Engineer: The target is the flagellar protein FliT from Sedimentibacter, possibly one domain of it: MENLFKSKLEAVERLNSFTREIAELSLKTDYDNVNSMVEKRNEYIVAVREIDEKIIKMNSINDTDEIKNIKKLINQSVQEIIEMDKQIRKNLSDEIKLVKAKLNEPASSLGQLNIKA

The starting nanobody, numbered sequentially rather than by an antibody scheme, is: EVQLLESGGGEVQPGGSLRLSCAASGFTIGDTLTHWYRQAPGKQREWVSTIVPSGRTNYAESVKGRFTISRDNAKNTLYLQMSSLRAEDTAVYYCARFDFGNPPQDVWGQGTLVTVKP

Predicted complex (target, then binder):
Amino acid sequence: MENLFKSKLEAVERLNSFTREIAELSLKTDYDNVNSMVEKRNEYIVAVREIDEKIIKMNSINDTDEIKNIKKLINQSVQEIIEMDKQIRKNLSDEIKLVKAKLNEPASSLGQLNIKA
Amino acid sequence: EVQLLESGGGEVQPGGSLRLSCAASGFTIGDTLTHWYRQAPGKQREWVSTIVPSGRTNYAESVKGRFTISRDNAKNTLYLQMSSLRAEDTAVYYCARFDFGNPPQDVWGQGTLVTVKP
Repeated sequence: MENLFKSKLEAVERLNSFTREIAELSLKTDYDNVNSMVEKRNEYIVAVREIDEKIIKMNSINDTDEIKNIKKLINQSVQEIIEMDKQIRKNLSDEIKLVKAKLNEPASSLGQLNIKA
Repeated sequence: EVQLLESGGGEVQPGGSLRLSCAASGFTIGDTLTHWYRQAPGKQREWVSTIVPSGRTNYAESVKGRFTISRDNAKNTLYLQMSSLRAEDTAVYYCARFDFGNPPQDVWGQGTLVTVKP
């Protein structure tokens, strides 16, 4: 039981680290790499889920002091991942707005000189 | 090869302080979970503290507020700063890193003895 929670903490920390790399790339406007890394991140999520499935099947022990503290570290790391996901989504949304603005600008300007139907 | 080597143990008076070191080789200490454990004579090995790659730390209730885990990534070294030491802190202290691969591999240091005597 303790080794499963330590294994989960390690897997969540790997997911945290990889998500931080994605967040940093999303700030540098390297969006091809961001999409690629979001797809690869799924492997880290699956690893956490597989460990959670094992923990659920093992059911019903009282938490030791160590297990309580490992769970706290897991929860803190997950909260960081959630916050980074929000930032990644915001950065990607801002990029979409910039692309839409560029697409709307040039055609409108040129079409005013030769407008018909 | 992954290796851990503790140092800094010794004899101190109650209320004293010690700093333990754990030199790591064969892996980057900042990329993994690393831990301190201790084993008093005749007792089971017990967890003391953990530091994670993101820098967060946690402690057993019996040492919270008195012990501080830290690391120096440039030296690839884990530390345990112990203060307000008590007789019940007398134990062999171990650093550990667990590899949850297939097969799983546990790596422990040799241990360093801390003795708190009046």

How does it sit?

Analyst: The structures and the shifts in binding are all computed, not measured. The nanobody lies across a helical face of FliT. Its CDR1 Leu33 rests on target Leu9 and Glu10, while CDR3 Phe98 and Phe100 meet target Lys6. CDR2 reaches target Glu13, Asn69, Leu73, Gln76 and Glu80. Framework Tyr37, Trp47 and Glu61 cover the patch around target Asp65 and Glu66.

Engineer: The first candidate carries p.Val52Thr in the binder's CDR2. What happens?

Analyst: Predicted affinity rises, and this becomes the baseline, the design that following candidates build on and are compared with. Valine lay against target Leu9 and Glu13. Threonine lies against Glu13 and Leu73 and hydrogen-bonds to Glu13, so it probably helps by offering the carboxylate a hydroxyl at similar size. Elsewhere, binder Leu33 and His35 gain contact with target Lys6, Leu33 gains a backbone hydrogen bond to target Glu10, and binder Arg56 loses its packing against target Glu80.

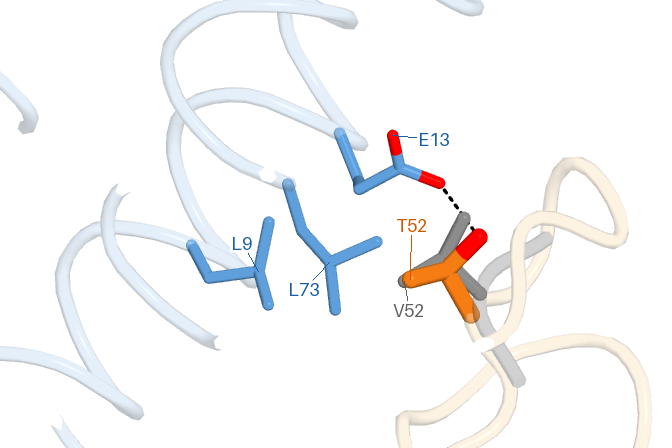
The p.Val52Thr site, with the old side chain gray, the new one orange, and target Leu9, Glu13 and Leu73 blue. Each close-up shows one of several predicted models, with close polar atoms joined by dashes; the text goes by what most predictions agree on, which may be fewer bonds.

Engineer: What about p.Phe98Tyr in CDR3?

Analyst: Predicted affinity falls sharply. Tyrosine keeps phenylalanine's contact with target Lys6, touches Ser7, and hydrogen-bonds to Ser7 and the backbone of Asn3. Binder Asp106 also gains a salt bridge to Lys6, but binder Phe100 loses its packing on Asn3 and Lys6. That loss may outweigh the new polar contacts.

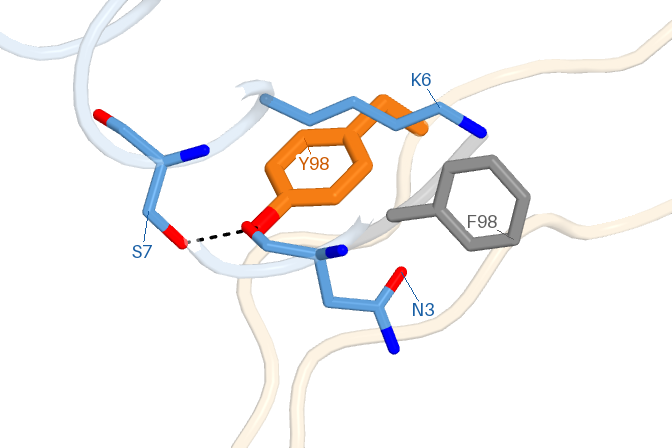
The p.Phe98Tyr site with target Asn3, Lys6 and Ser7.

Engineer: And p.Arg56Asn in CDR2?

Analyst: It is predicted to be very harmful. In the baseline, arginine forms salt bridges with target Glu13 and Glu80 and lies along Gln76 and Ser77. Short, neutral asparagine cannot make those bridges, a likely cause, although the candidate has no reliable pose to inspect.

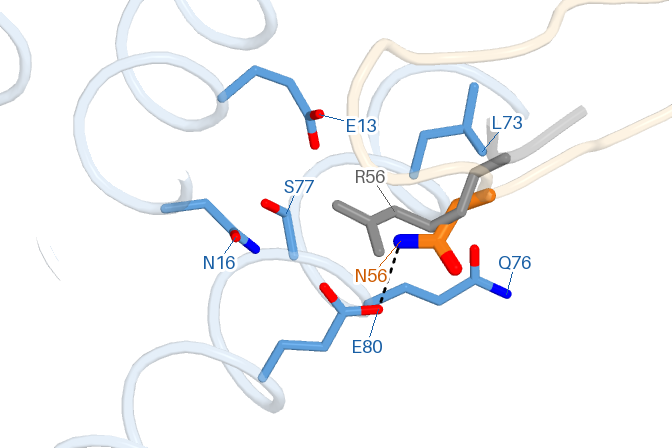
The p.Arg56Asn site with target Glu13, Gln76, Ser77 and Glu80.

Engineer: How does p.Thr52Asn fare?

Analyst: Predicted affinity falls a long way, and the binder's placement becomes uncertain. Threonine both hydrogen-bonds to target Glu13 and touches Leu73. Asparagine is polar too, but lacks the compact, beta-branched shape of threonine and valine, which may be what fits here.

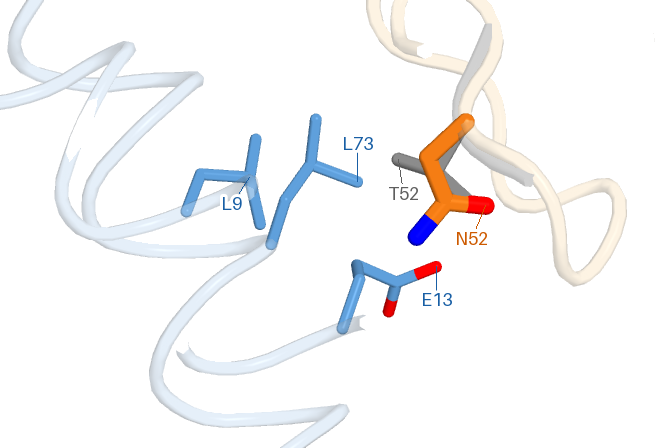
The p.Thr52Asn variant laid onto the earlier pose, with target Leu9, Glu13 and Leu73.

Engineer: What does p.Arg56Thr do?

Analyst: This change is predicted to be strongly harmful, and no dependable pose emerges. Threonine has no charge and is presumably too short to span target Glu13 and Glu80 as arginine does.

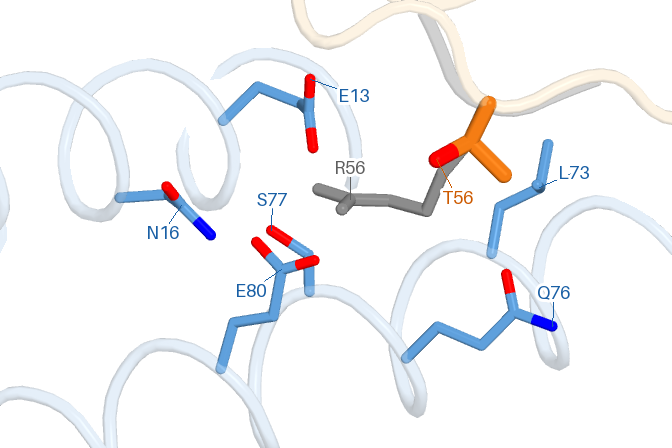
The p.Arg56Thr variant laid onto the earlier pose, with target Glu13, Gln76, Ser77 and Glu80.

Engineer: Further along CDR2, what about p.Tyr59Leu?

Analyst: It is predicted to be harmless but no help, so the baseline stays. Tyrosine and leucine each only graze target Asn69, which seems to leave little to gain or lose.

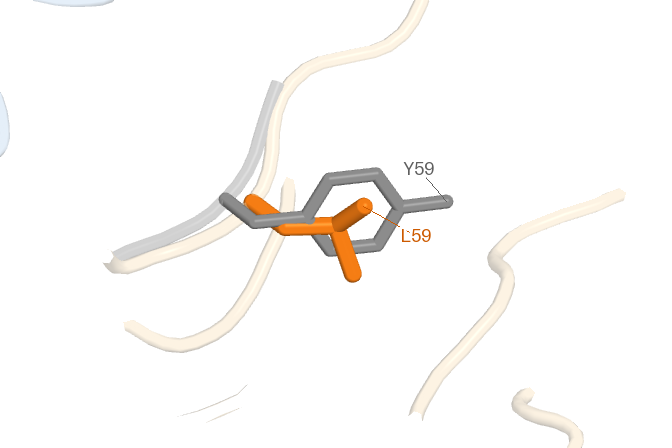
The p.Tyr59Leu site, with no target residue close enough to draw.

Engineer: And p.Arg56Tyr?

Analyst: Predicted affinity falls steeply. Tyrosine offers length and a hydroxyl, but no positive charge for the target glutamates that arginine pairs with. That explanation is an inference, since this candidate cannot be placed with confidence.

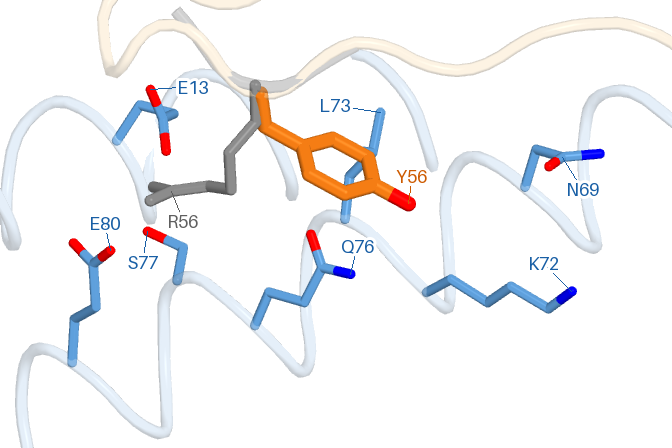
The p.Arg56Tyr variant laid onto the earlier pose, with target Glu13, Leu73, Gln76 and Glu80.

Engineer: What comes of p.Ser54Ala, also in CDR2?

Analyst: The change is predicted to be harmful. Serine hydrogen-bonds to target Glu13 through both backbone and side chain. Alanine keeps only the backbone bond, which points to the missing hydroxyl as the cost.

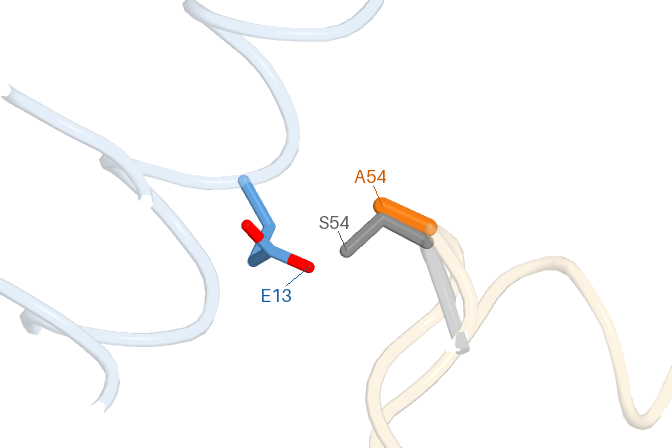
The p.Ser54Ala site with target Glu13.

Engineer: How about p.Arg56His?

Analyst: There is a large fall in predicted affinity, with no trustworthy pose. Histidine is shorter than arginine and mostly uncharged at neutral pH, so it probably cannot replace the salt bridges to target Glu13 and Glu80.

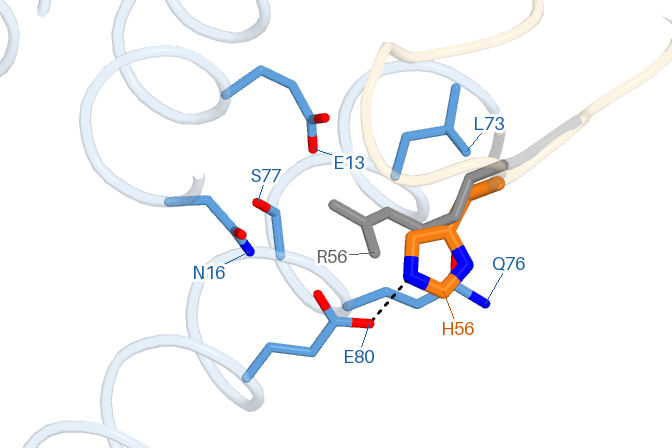
The p.Arg56His site with target Glu13, Gln76, Ser77 and Glu80.

Engineer: And p.Arg56Leu?

Analyst: That too is predicted to be very harmful, and its contacts are unresolved. Leucine might mimic arginine's hydrocarbon stem beside target Gln76 and Ser77, but it has nothing to pair with the glutamates.

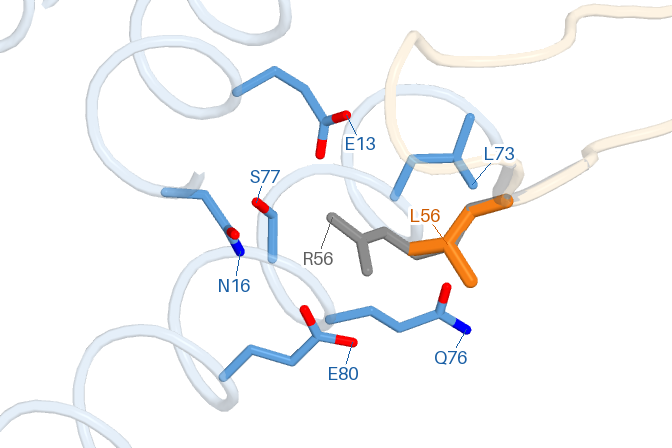
The p.Arg56Leu variant laid onto the earlier pose, with target Glu13, Gln76, Ser77 and Glu80.

Engineer: What happens with p.Tyr59Asn?

Analyst: Predicted affinity holds about level, and the baseline keeps tyrosine. Asparagine, like tyrosine, just brushes target Asn69. With aromatic, aliphatic and polar residues faring alike, this side chain appears to contribute little.

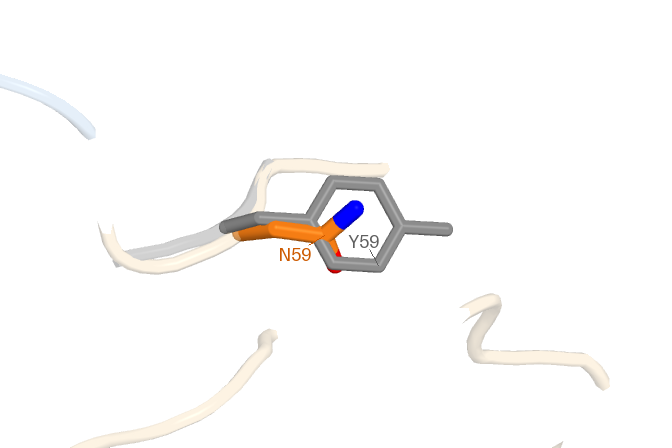
The p.Tyr59Asn site, with no target residue near enough to show.

Engineer: In CDR1, what does p.Leu33Trp do?

Analyst: Predicted affinity falls heavily. Leucine nestles against target Lys6, Leu9 and Glu10, with a backbone hydrogen bond to Glu10. The much larger indole may not fit against that helix, though there is no reliable pose to confirm a clash.

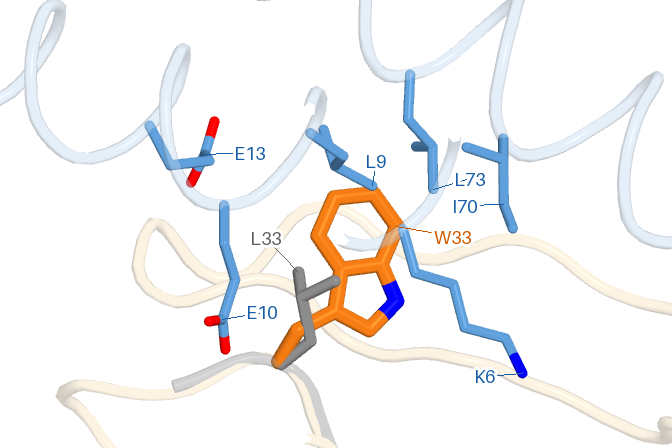
The p.Leu33Trp variant laid onto the earlier pose, with target Lys6, Leu9 and Glu10.

Engineer: How does p.Ser54Thr fare?

Analyst: It is predicted to be helpful, and joins Thr52 in the baseline. Threonine preserves serine's backbone and side-chain hydrogen bonds to target Glu13 and adds packing against Glu13 and Asn16. Its extra methyl group likely supplies that contact while the hydroxyl keeps its role.

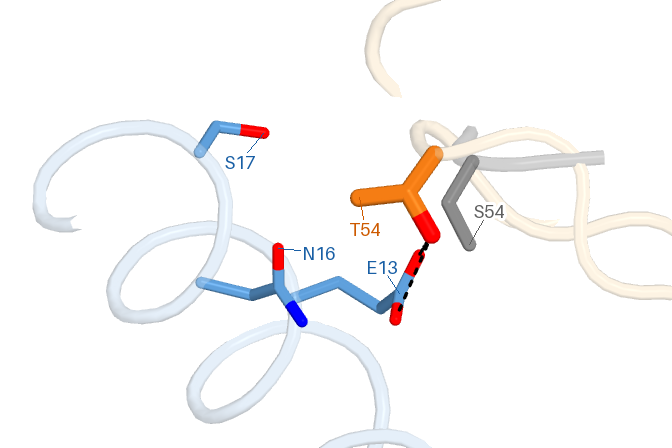
The p.Ser54Thr site with target Glu13, Asn16 and Ser17.

Engineer: And p.Asn58Ala in CDR2?

Analyst: Predicted affinity rises, so this change is carried forward too. Asparagine hydrogen-bonded to target Asn69 and sat against Asn69 and Leu73. Alanine keeps the packing and gives up the bond, so the contacts alone don't explain the gain. Perhaps burying the amide beside a leucine cost more than its bond returned.

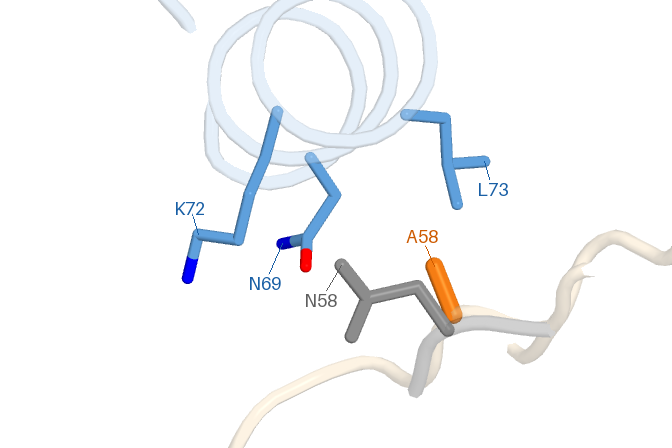
The p.Asn58Ala site with target Asn69, Lys72 and Leu73.

Engineer: On this baseline, what does p.Arg56Tyr do?

Analyst: Once more, predicted affinity falls sharply. Arginine's salt bridges to target Glu13 and Glu80 are gone, and the binder shifts to a pose where tyrosine meets target Val46. This suggests that arginine helps hold the binder in position.

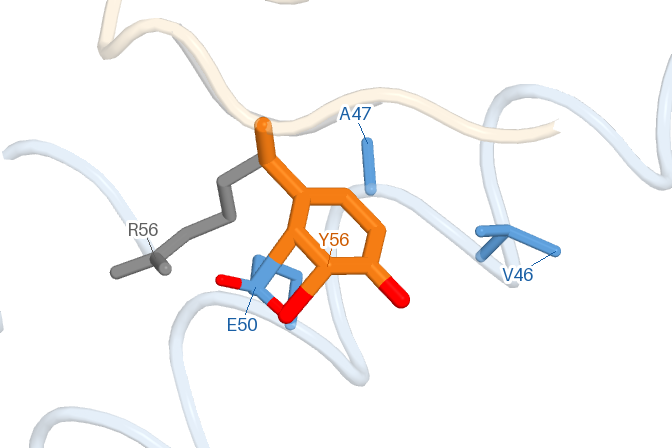
The p.Arg56Tyr site with the old binder laid onto the new pose, showing target Val46, Ala47 and Glu50.

Engineer: What about p.Thr52Lys?

Analyst: It is predicted to be severely harmful and leaves the pose in doubt. In this baseline, threonine sits against target Leu9 and Glu13 and hydrogen-bonds to Glu13. Lysine could in principle pair with that glutamate, but is probably too long for the space.

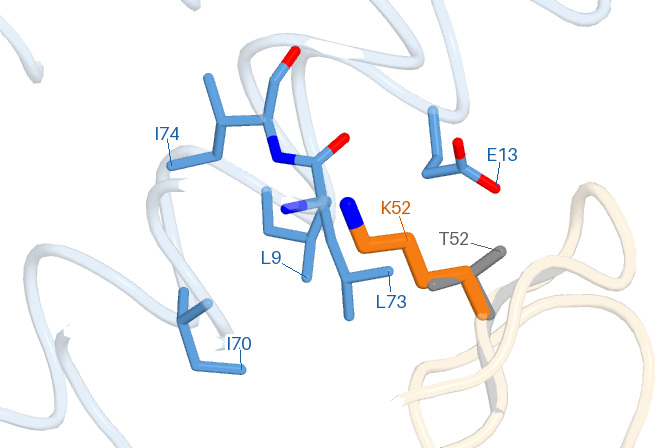
The p.Thr52Lys variant laid onto the earlier pose, with target Leu9, Glu13 and Leu73.

Engineer: Which candidate ranks best overall?

Analyst: The one carrying p.Val52Thr/p.Ser54Thr/p.Asn58Ala. Its predicted affinity is far above the starting design's, and its interface is modelled with confidence. Its sequence is: EVQLLESGGGEVQPGGSLRLSCAASGFTIGDTLTHWYRQAPGKQREWVSTITPTGRTAYAESVKGRFTISRDNAKNTLYLQMSSLRAEDTAVYYCARFDFGNPPQDVWGQGTLVTVKP

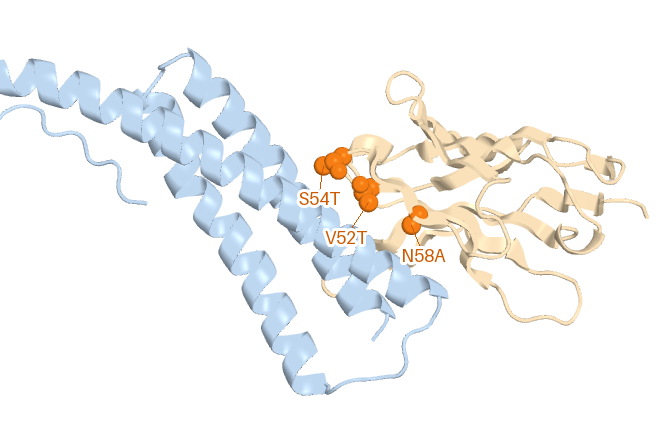
The whole final complex, with the target pale blue, the binder pale orange and the side chains that differ from the start as orange spheres.

Engineer: So what does this target want from a binder?

Analyst: The predictions favor a CDR2 organized around target Glu13. Threonines at binder positions 52 and 54 give it hydroxyls with compact packing, and Arg56 bridges it to target Glu80. At binder position 58, alanine is preferred to asparagine against target Asn69 and Leu73, while position 59 tolerates varied side chains. Binder Leu33, Phe98 and Phe100 cover the area around target Lys6. Framework Tyr37 and Trp47 contact target Glu66, though no candidate tests them.

The predictions argue against replacing the binder's Arg56, removing the hydroxyl at 54, or placing asparagine or lysine at 52, tryptophan at 33 or tyrosine at 98. They seem to reward an added hydrogen bond when the side chain also suits the surrounding packing.